# Reading a nanobody interface on a CheC domain protein

An arginine projects from a helix beside a binding site otherwise made of strands and loops. It belongs to the target, a CheC domain protein from Sediminispirochaeta, and the binder is a nanobody. All structures and outcomes here come from computational predictions of the interface, not from measurement.

Target sequence: MINGHLSLFKQAFEEVLHEIGFADLTYKAAPEMNPPSEAVATIGITGDIQGFLLLRSDTKSLVAFISKVLANMGMEESEESFGNFQREAFGEILNQLSGRSVMLLADHGFECDITPPTLLIGANISYDIRALDDFLNQDISGGFGKINIFVGIKKAKEWSKKS

Starting nanobody: EVQLVESGGGLVRAGGSLRLSCAASLRTSDLDGKLMGWFRQDPGKEREFVAAIQLLFNIKSYPDSVKGRFTISKDNARNAVYLQMNNLKPEDTAVYYCAVGGDIDPELGEALYWGQGTQVTVSS

In silico complex, binder last:
């Protein structure tokens, strides 16, 4: 359920977004597995946890989200339309979310690696996701609109209670 | 370093179907974490995005112009990526290129590796 591995992912997301400067985000469970999306960044997780992370959004919310991140970092531009810079920033944000997750997992005895991020842009994104051992599907809302984070665990080394 | 070879093109009447294949010199499992896709180009026009698949998790994307008619898939056993094209129209006539990259975006038209292309001609 939302125990063990998934709670560490959720903790990682909250920590990274707070460090990037977001203070007033609303996190809600998203019941739909495949919400409408126009941009999807994807990172695979390998090792003791086999799974993936998706960062999903419509294009408008994505551009606004990236603009807010830049503003929080004291950088100003600016524009506006979805371009190479926004693609790189979006992938890097997912990379930071995933890296923090792997770091927290390592602190609890799960050694994992992440793949380089990939980015799909398009109106008709579909998923062929098979049965998962567990998943976390969260909508994150703020002034930018809504960004979705999905974590799918296909296989995980047994969570050994903590001793 | 990666070689991509397309096949399956040809002449077909409107409403018909074709299946394009892209064979990679590396196994498709060795390309995990990357995207493969199809682009097409009419003479004198810019290259147009047709379909993409994220190889590790089968996440797929299509433009509106082909949604519901075209399907991309992978087959690790045959080391291939396919594009099933149904209900073909004359405007689908083009050279179809297979591509591999880390990002696939309708506006970029860039990839790490490209195939040489296969011609699809749809007659009315």
């Amino acid at each position: 359920m939302i125990n063990g591995h998934l709670s560490l992912f959720k903790q990682a997301f909250e920590e990274v977004l707070h460090e990037i400067g977001f203070a007033d985000l609303t996190y809600k469970a998203a019941p739909e597995m495949n919400p409408p999306s126009e941009a999807v960044a994807t990172i695979g997780i390998t090792g003791d946890i086999q799974g993936f992370l998706l960062l999903r959004s419509d294009t408008k919310s994505l551009v606004a989200f990236i603009s807010k991140v830049l503003a929080n970092m004291g950088m100003e531009e600016s524009e506006e339309s979805f371009g190479n810079f926004q693609r790189e920033a979006f992938g890097e944000i997912l990379n930071q979310l995933s890296g923090r997750s792997v770091m927290l997992l390592a602190d609890h005895g799960f050694e994992c690696d992440i793949t380089p991020p990939t980015l799909l842009i398009g109106a008709n994104i579909s998923y062929d996701i098979r049965a998962l051992d567990d998943f976390l599907n969260q909508d994150i809302s703020g002034g930018f609109g809504k960004i979705n984070i999905f974590v799918g665990i296909k296989k995980a080394k047994e969570w050994s209670k903590k001793s | 370093e990666v070689q991509l070879v397309e096949s399956g093109g040809g002449l077909v009447r409107a409403g018909g179907s074709l299946r394009l294949s892209c064979a990679a010199s590396l196994r498709t499992s060795d390309l995990d974490g990357k995207l493969m896709g199809w682009f097409r180009q009419d003479p004198g026009k810019e290259r147009e995005f047709v379909a993409a698949i994220q190889l590790l998790f089968n996440i797929k994307s299509y433009p509106d112009s082909v949604k519901g008619r075209f399907t991309i898939s992978k087959d690790n056993a045959r080391n291939a990526v396919y594009l099933q094209m149904n209900n073909l129209k004359p405007e689908d006539t083009a050279v179809y290129y297979c591509a591999v990259g880390g990002d696939i975006d309708p506006e970029l038209g860039e990839a790490l590796y490209w195939g040489q292309g296969t011609q699809v001609t749809v007659s009315s």

Numbering is sequential along each chain, not by an antibody scheme. Each trial makes one swap in the reference, the best design so far, beginning with the starting nanobody.

## The CDR1 and CDR2 surface

Does arginine in place of the binder's Gln54, in CDR2, sacrifice predicted binding strength?

Result: Yes, predicted strength is sacrificed. Glutamine rests against the target's Thr42, whereas the arginine variant cannot be placed reliably. A longer, charged side chain may fit poorly against this strand.

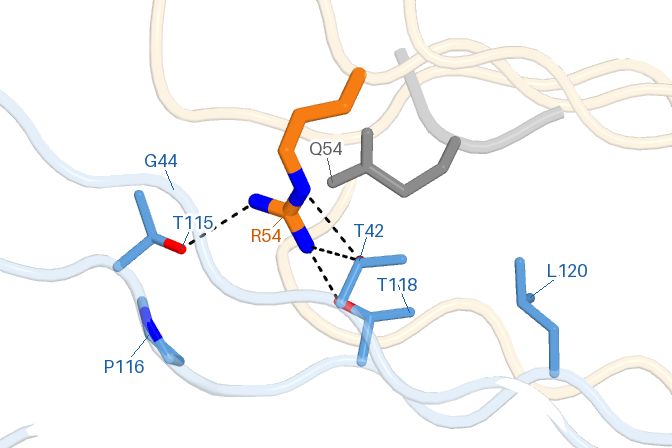
Arginine in place of Gln54 near target Thr42 and Thr118, with the old side chain gray, the new one orange and target residues blue. Dashes in these pictures mark polar contacts in a single prediction; a bond that most other predictions lack is treated as absent in the text.

With asparagine in place of Ser61, in CDR2, is the nanobody predicted to bind more tightly or more loosely?

Result: Neither; predicted affinity about matches the reference. Serine grazes the target's Asn124 and Ile125, and asparagine sits more firmly against Ile125. Contacts with target Gly51 and Ile121 disappear elsewhere, perhaps offsetting the gain.

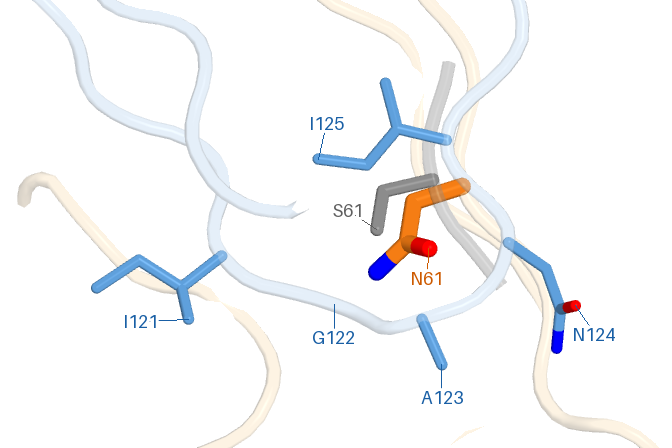
Asparagine in place of Ser61, with target Asn124 and Ile125.

How does isoleucine in place of Leu35, in CDR1, stack up against the reference?

Result: Roughly level in predicted binding. Leucine touches the target's Thr118 and Leu120, while isoleucine keeps only Thr118. Either hydrophobic shape seems acceptable, and leucine stays.

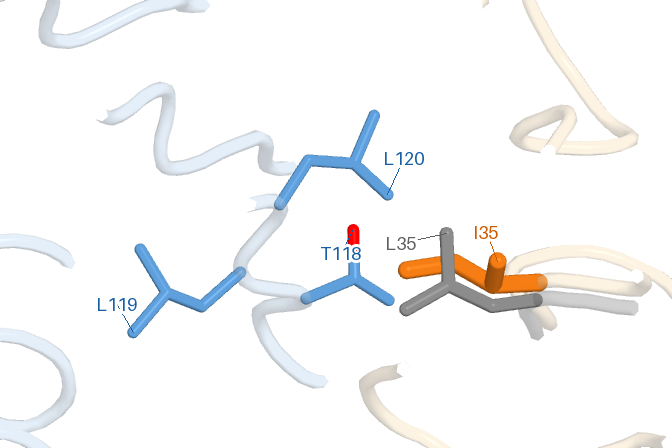
Isoleucine in place of Leu35, with target Thr118, Leu119 and Leu120.

Does serine in place of Ile59, in CDR2, cost binding strength?

Result: Yes, predicted strength falls. Isoleucine lightly touches the target's Thr42, Leu54, Ile125, Ser126 and Tyr127. The serine variant has no dependable pose, but a small polar group plausibly leaves this largely hydrophobic patch underfilled.

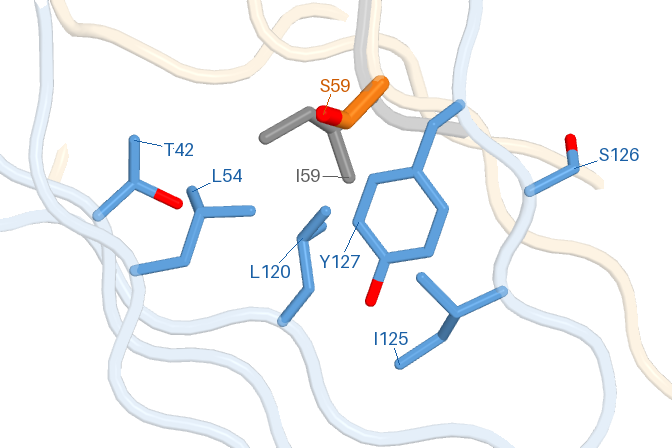
Serine in place of Ile59, laid onto the earlier design's pose, with target Leu54, Ile125 and Tyr127.

Does arginine in place of Asn58, in CDR2, make a tighter or a looser binder?

Result: Looser, by prediction. Asparagine only brushes the target's Ser126 and Asp128. Arginine could in principle pair with that aspartate, but the variant's placement is uncertain and the contacts leave the loss unexplained.

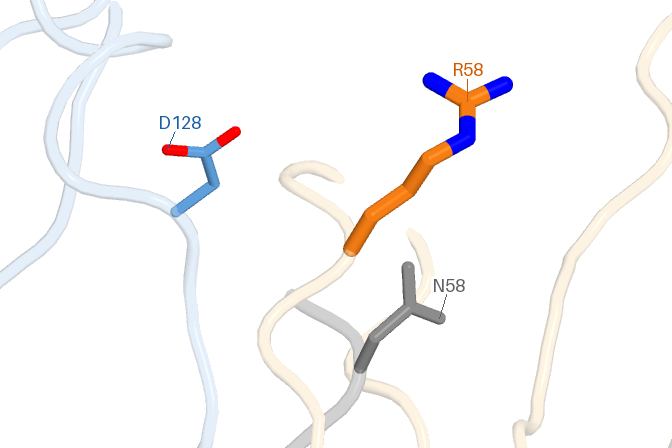
Arginine in place of Asn58, with target Asp128.

Where does arginine in place of Gly33, in CDR1, stand against the reference?

Result: Behind it in predicted binding. Glycine lies just within reach of the target's Pro116 and Thr118, and no trustworthy pose emerges with arginine. The position may lack room or need glycine's flexible backbone.

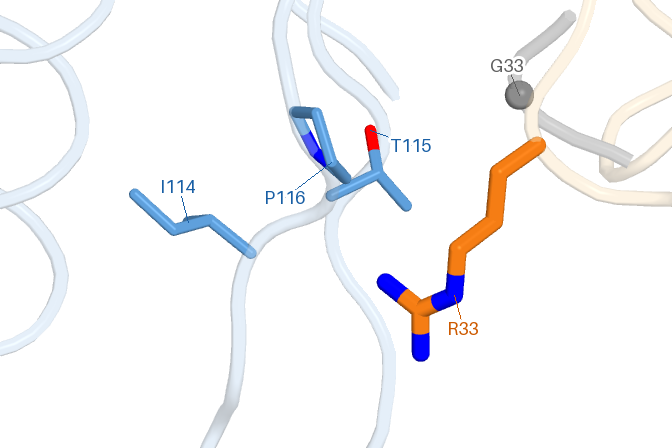
Arginine in place of Gly33, with target Ile114, Thr115 and Pro116.

Does isoleucine in place of Phe57, in CDR2, give up binding strength?

Result: No, predicted strength improves. Phenylalanine lies across the target's Gly44, Gly51, Phe52 and Lys154, while isoleucine meets Thr42, Phe52 and Leu54. The smaller side chain may let CDR2 settle better, since binder Gln54 and Ser61 gain hydrogen bonds to target Thr118 and the Ala123 backbone. CDR3 loses a backbone bond to target Leu119 and a contact with Ile121. Ile57 joins the reference.

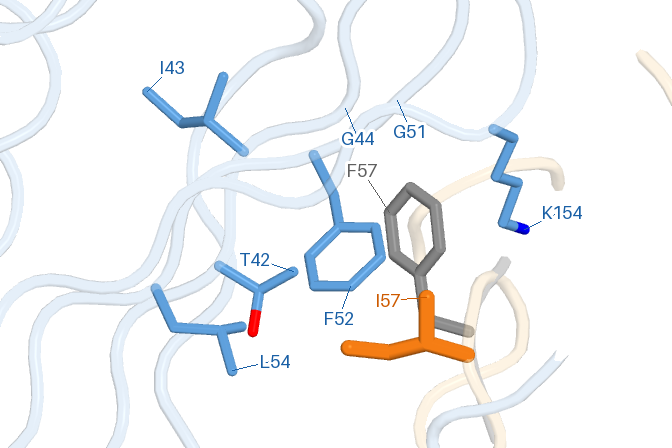
Isoleucine in place of Phe57, with target Thr42, Gly44, Phe52 and Leu54.

## CDR3 along the target strand

Is the variant with tryptophan in place of the binder's Asp103 a tighter or a looser binder?

Result: Much tighter, as modelled. In the current reference, aspartate forms a salt bridge with the target's helical Arg87. Tryptophan instead lies against both Arg87 and Leu119, and a broad aromatic ring suits arginine's flat, charged tip as well as leucine's hydrocarbon.

Binder Ile104 gains backbone hydrogen bonds to target Leu119 and Ile121, and framework Tyr62 gains one to Ala123. Binder Asp105 also loses its salt bridge to Arg87, so packing and backbone pairing appear to outweigh these charge pairs. Trp103 is carried forward.

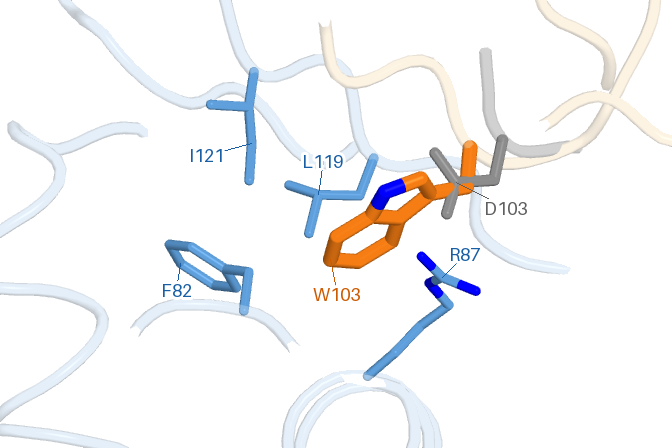
Tryptophan in place of Asp103, with target Phe82, Arg87, Leu119 and Ile121.

How does alanine in place of the binder's Gly102 compare with the reference?

Result: About even in predicted binding. Both residues make a backbone hydrogen bond to the target's Leu119, which needs no side chain. Glycine stays.

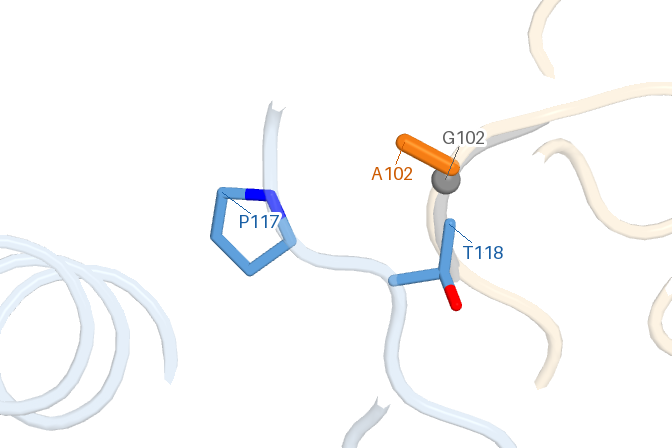
Alanine in place of Gly102, with target Pro117 and Thr118.

Does threonine in place of the binder's Pro106 sacrifice binding strength?

Result: No, computed strength rises. Proline only skims the target's Ile121. Threonine contacts Leu120 and hydrogen-bonds to the Ile121 backbone through both its own backbone and its side chain. Unlike proline, it offers a backbone NH and a hydroxyl, which probably helps it pair with the strand.

The pose also shifts. Binder Leu56 reaches target Thr115, Ile57 gains Gly44 and a hydrogen bond to Lys154, and contacts with target Leu54 and the Lys60 backbone bond to Ser126 are lost. Thr106 enters the reference.

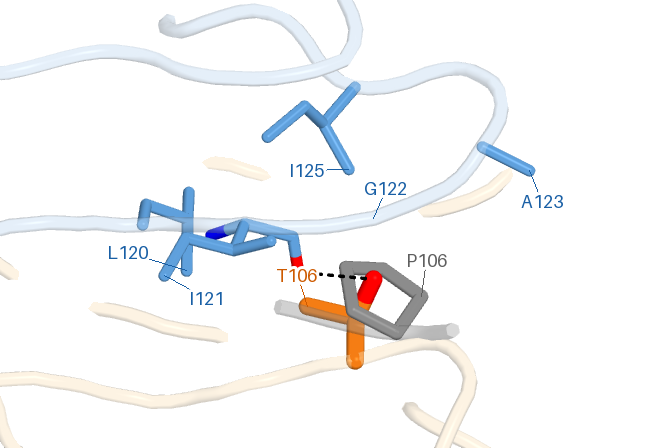
Threonine in place of Pro106, with the old binder laid onto the new pose, beside target Leu120 and Ile121.

Does tryptophan in place of the binder's Asp105 tighten or loosen binding?

Result: It loosens predicted binding. Aspartate rests on the target's Ile121, whereas tryptophan touches Leu120 and makes backbone bonds to Leu119 and Ile121. The pose moves, however, and binder Leu35, Leu56 and Ile57 lose target Leu119, Thr115 and Gly44, respectively. Those losses may outweigh the local gains and some new CDR2 contacts.

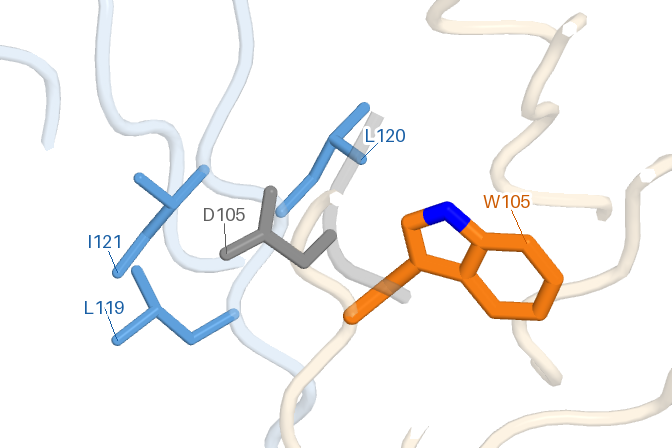
Tryptophan in place of Asp105, with target Leu119, Leu120 and Ile121.

How does glutamine in place of Asp105 stack up against the reference?

Result: Far behind it in predicted binding. Glutamine keeps the contact with target Ile121, but the pose again shifts. CDR2 gives up target Thr115, Gly44 and the Lys154 hydrogen bond while gaining Leu54, Ala123 and Ser126. The contacts do not explain why this costs more than tryptophan.

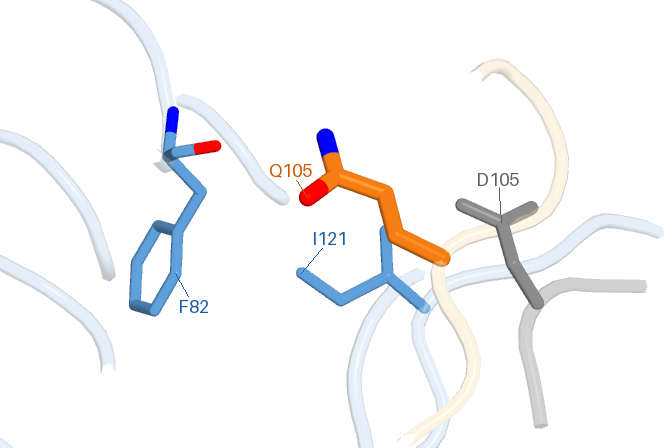
Glutamine in place of Asp105, with target Phe82 and Ile121.

Does asparagine in place of Asp105 sacrifice binding strength?

Result: No, predicted strength is roughly preserved. Asparagine touches target Ile121 just as aspartate does. The swaps at this position suggest that a short side chain matters more than a negative charge. Aspartate stays.

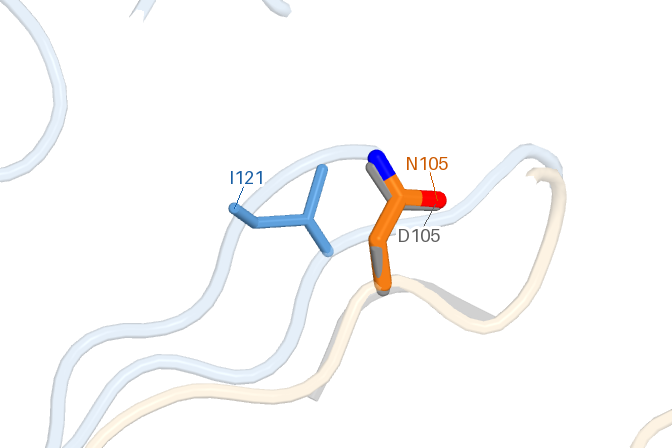
Asparagine in place of Asp105, with target Ile121.

## The CDR2 contact patch

With tryptophan in place of the binder's Ser61, is binding tighter or looser?

Result: Looser, in the prediction. Serine now hydrogen-bonds to the backbone of target Ser126 and touches Tyr127. Tryptophan spreads over Leu120, Ile125 and Tyr127 but forfeits that bond. Binder Ile57 loses target Gly44, although Glu107 gains a bond to the Ala123 backbone. Since asparagine was tolerated earlier, a small polar residue seems to suit this spot.

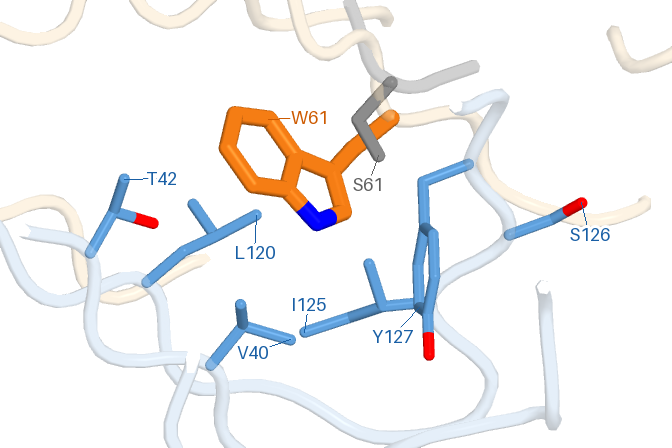
Tryptophan in place of Ser61, with target Leu120, Ile125, Ser126 and Tyr127.

How does leucine in place of the binder's Ile57 measure up?

Result: Roughly level in predicted binding. Both contact the target's Gly44 and Phe52 and hydrogen-bond to Lys154 through their backbone, so the branching pattern seems unimportant. Isoleucine stays.

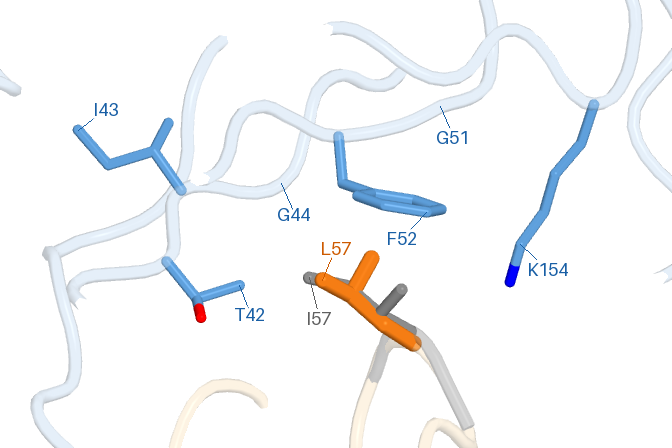
Leucine in place of Ile57, with target Gly44, Phe52 and Lys154.

## What this target wants

The best design carries Ile57, Trp103 and Thr106. It is predicted to bind far better than the starting nanobody, with a confidently modelled interface.

Final nanobody: EVQLVESGGGLVRAGGSLRLSCAASLRTSDLDGKLMGWFRQDPGKEREFVAAIQLLINIKSYPDSVKGRFTISKDNARNAVYLQMNNLKPEDTAVYYCAVGGWIDTELGEALYWGQGTQVTVSS

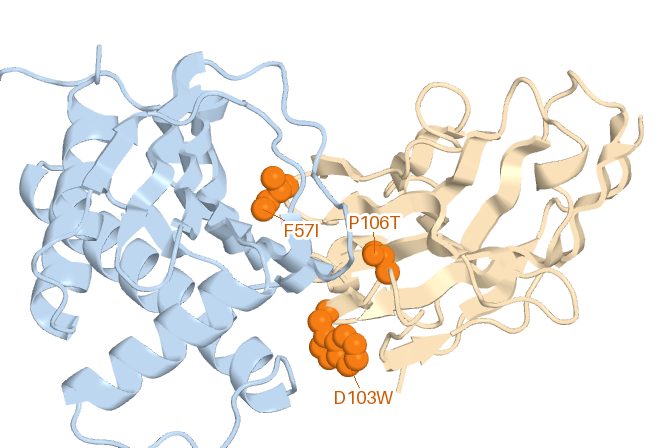
The whole final complex, with the target pale blue, the binder pale orange and side chains that differ from the start as orange spheres.

The predictions favor a CDR3 that pairs its backbone with the target's Leu119 and Ile121 through binder positions 102, 104 and 106. They favor tryptophan at 103 against target Arg87 and Leu119, threonine at 106 to bond with the strand, and a short aspartate or asparagine at 105. Glycine or alanine serves at 102.

In CDR1 and CDR2, they favor leucine or isoleucine at binder positions 35 and 57, isoleucine at 59 beside target Phe52 and Tyr127, glutamine at 54 to bond with target Thr118, and a small polar residue at 61.

They argue against tryptophan at 61, and against tryptophan or especially glutamine at 105. Arginine at 33, 54 or 58 and serine at 59 are also disfavored, though uncertain poses leave the reasons open.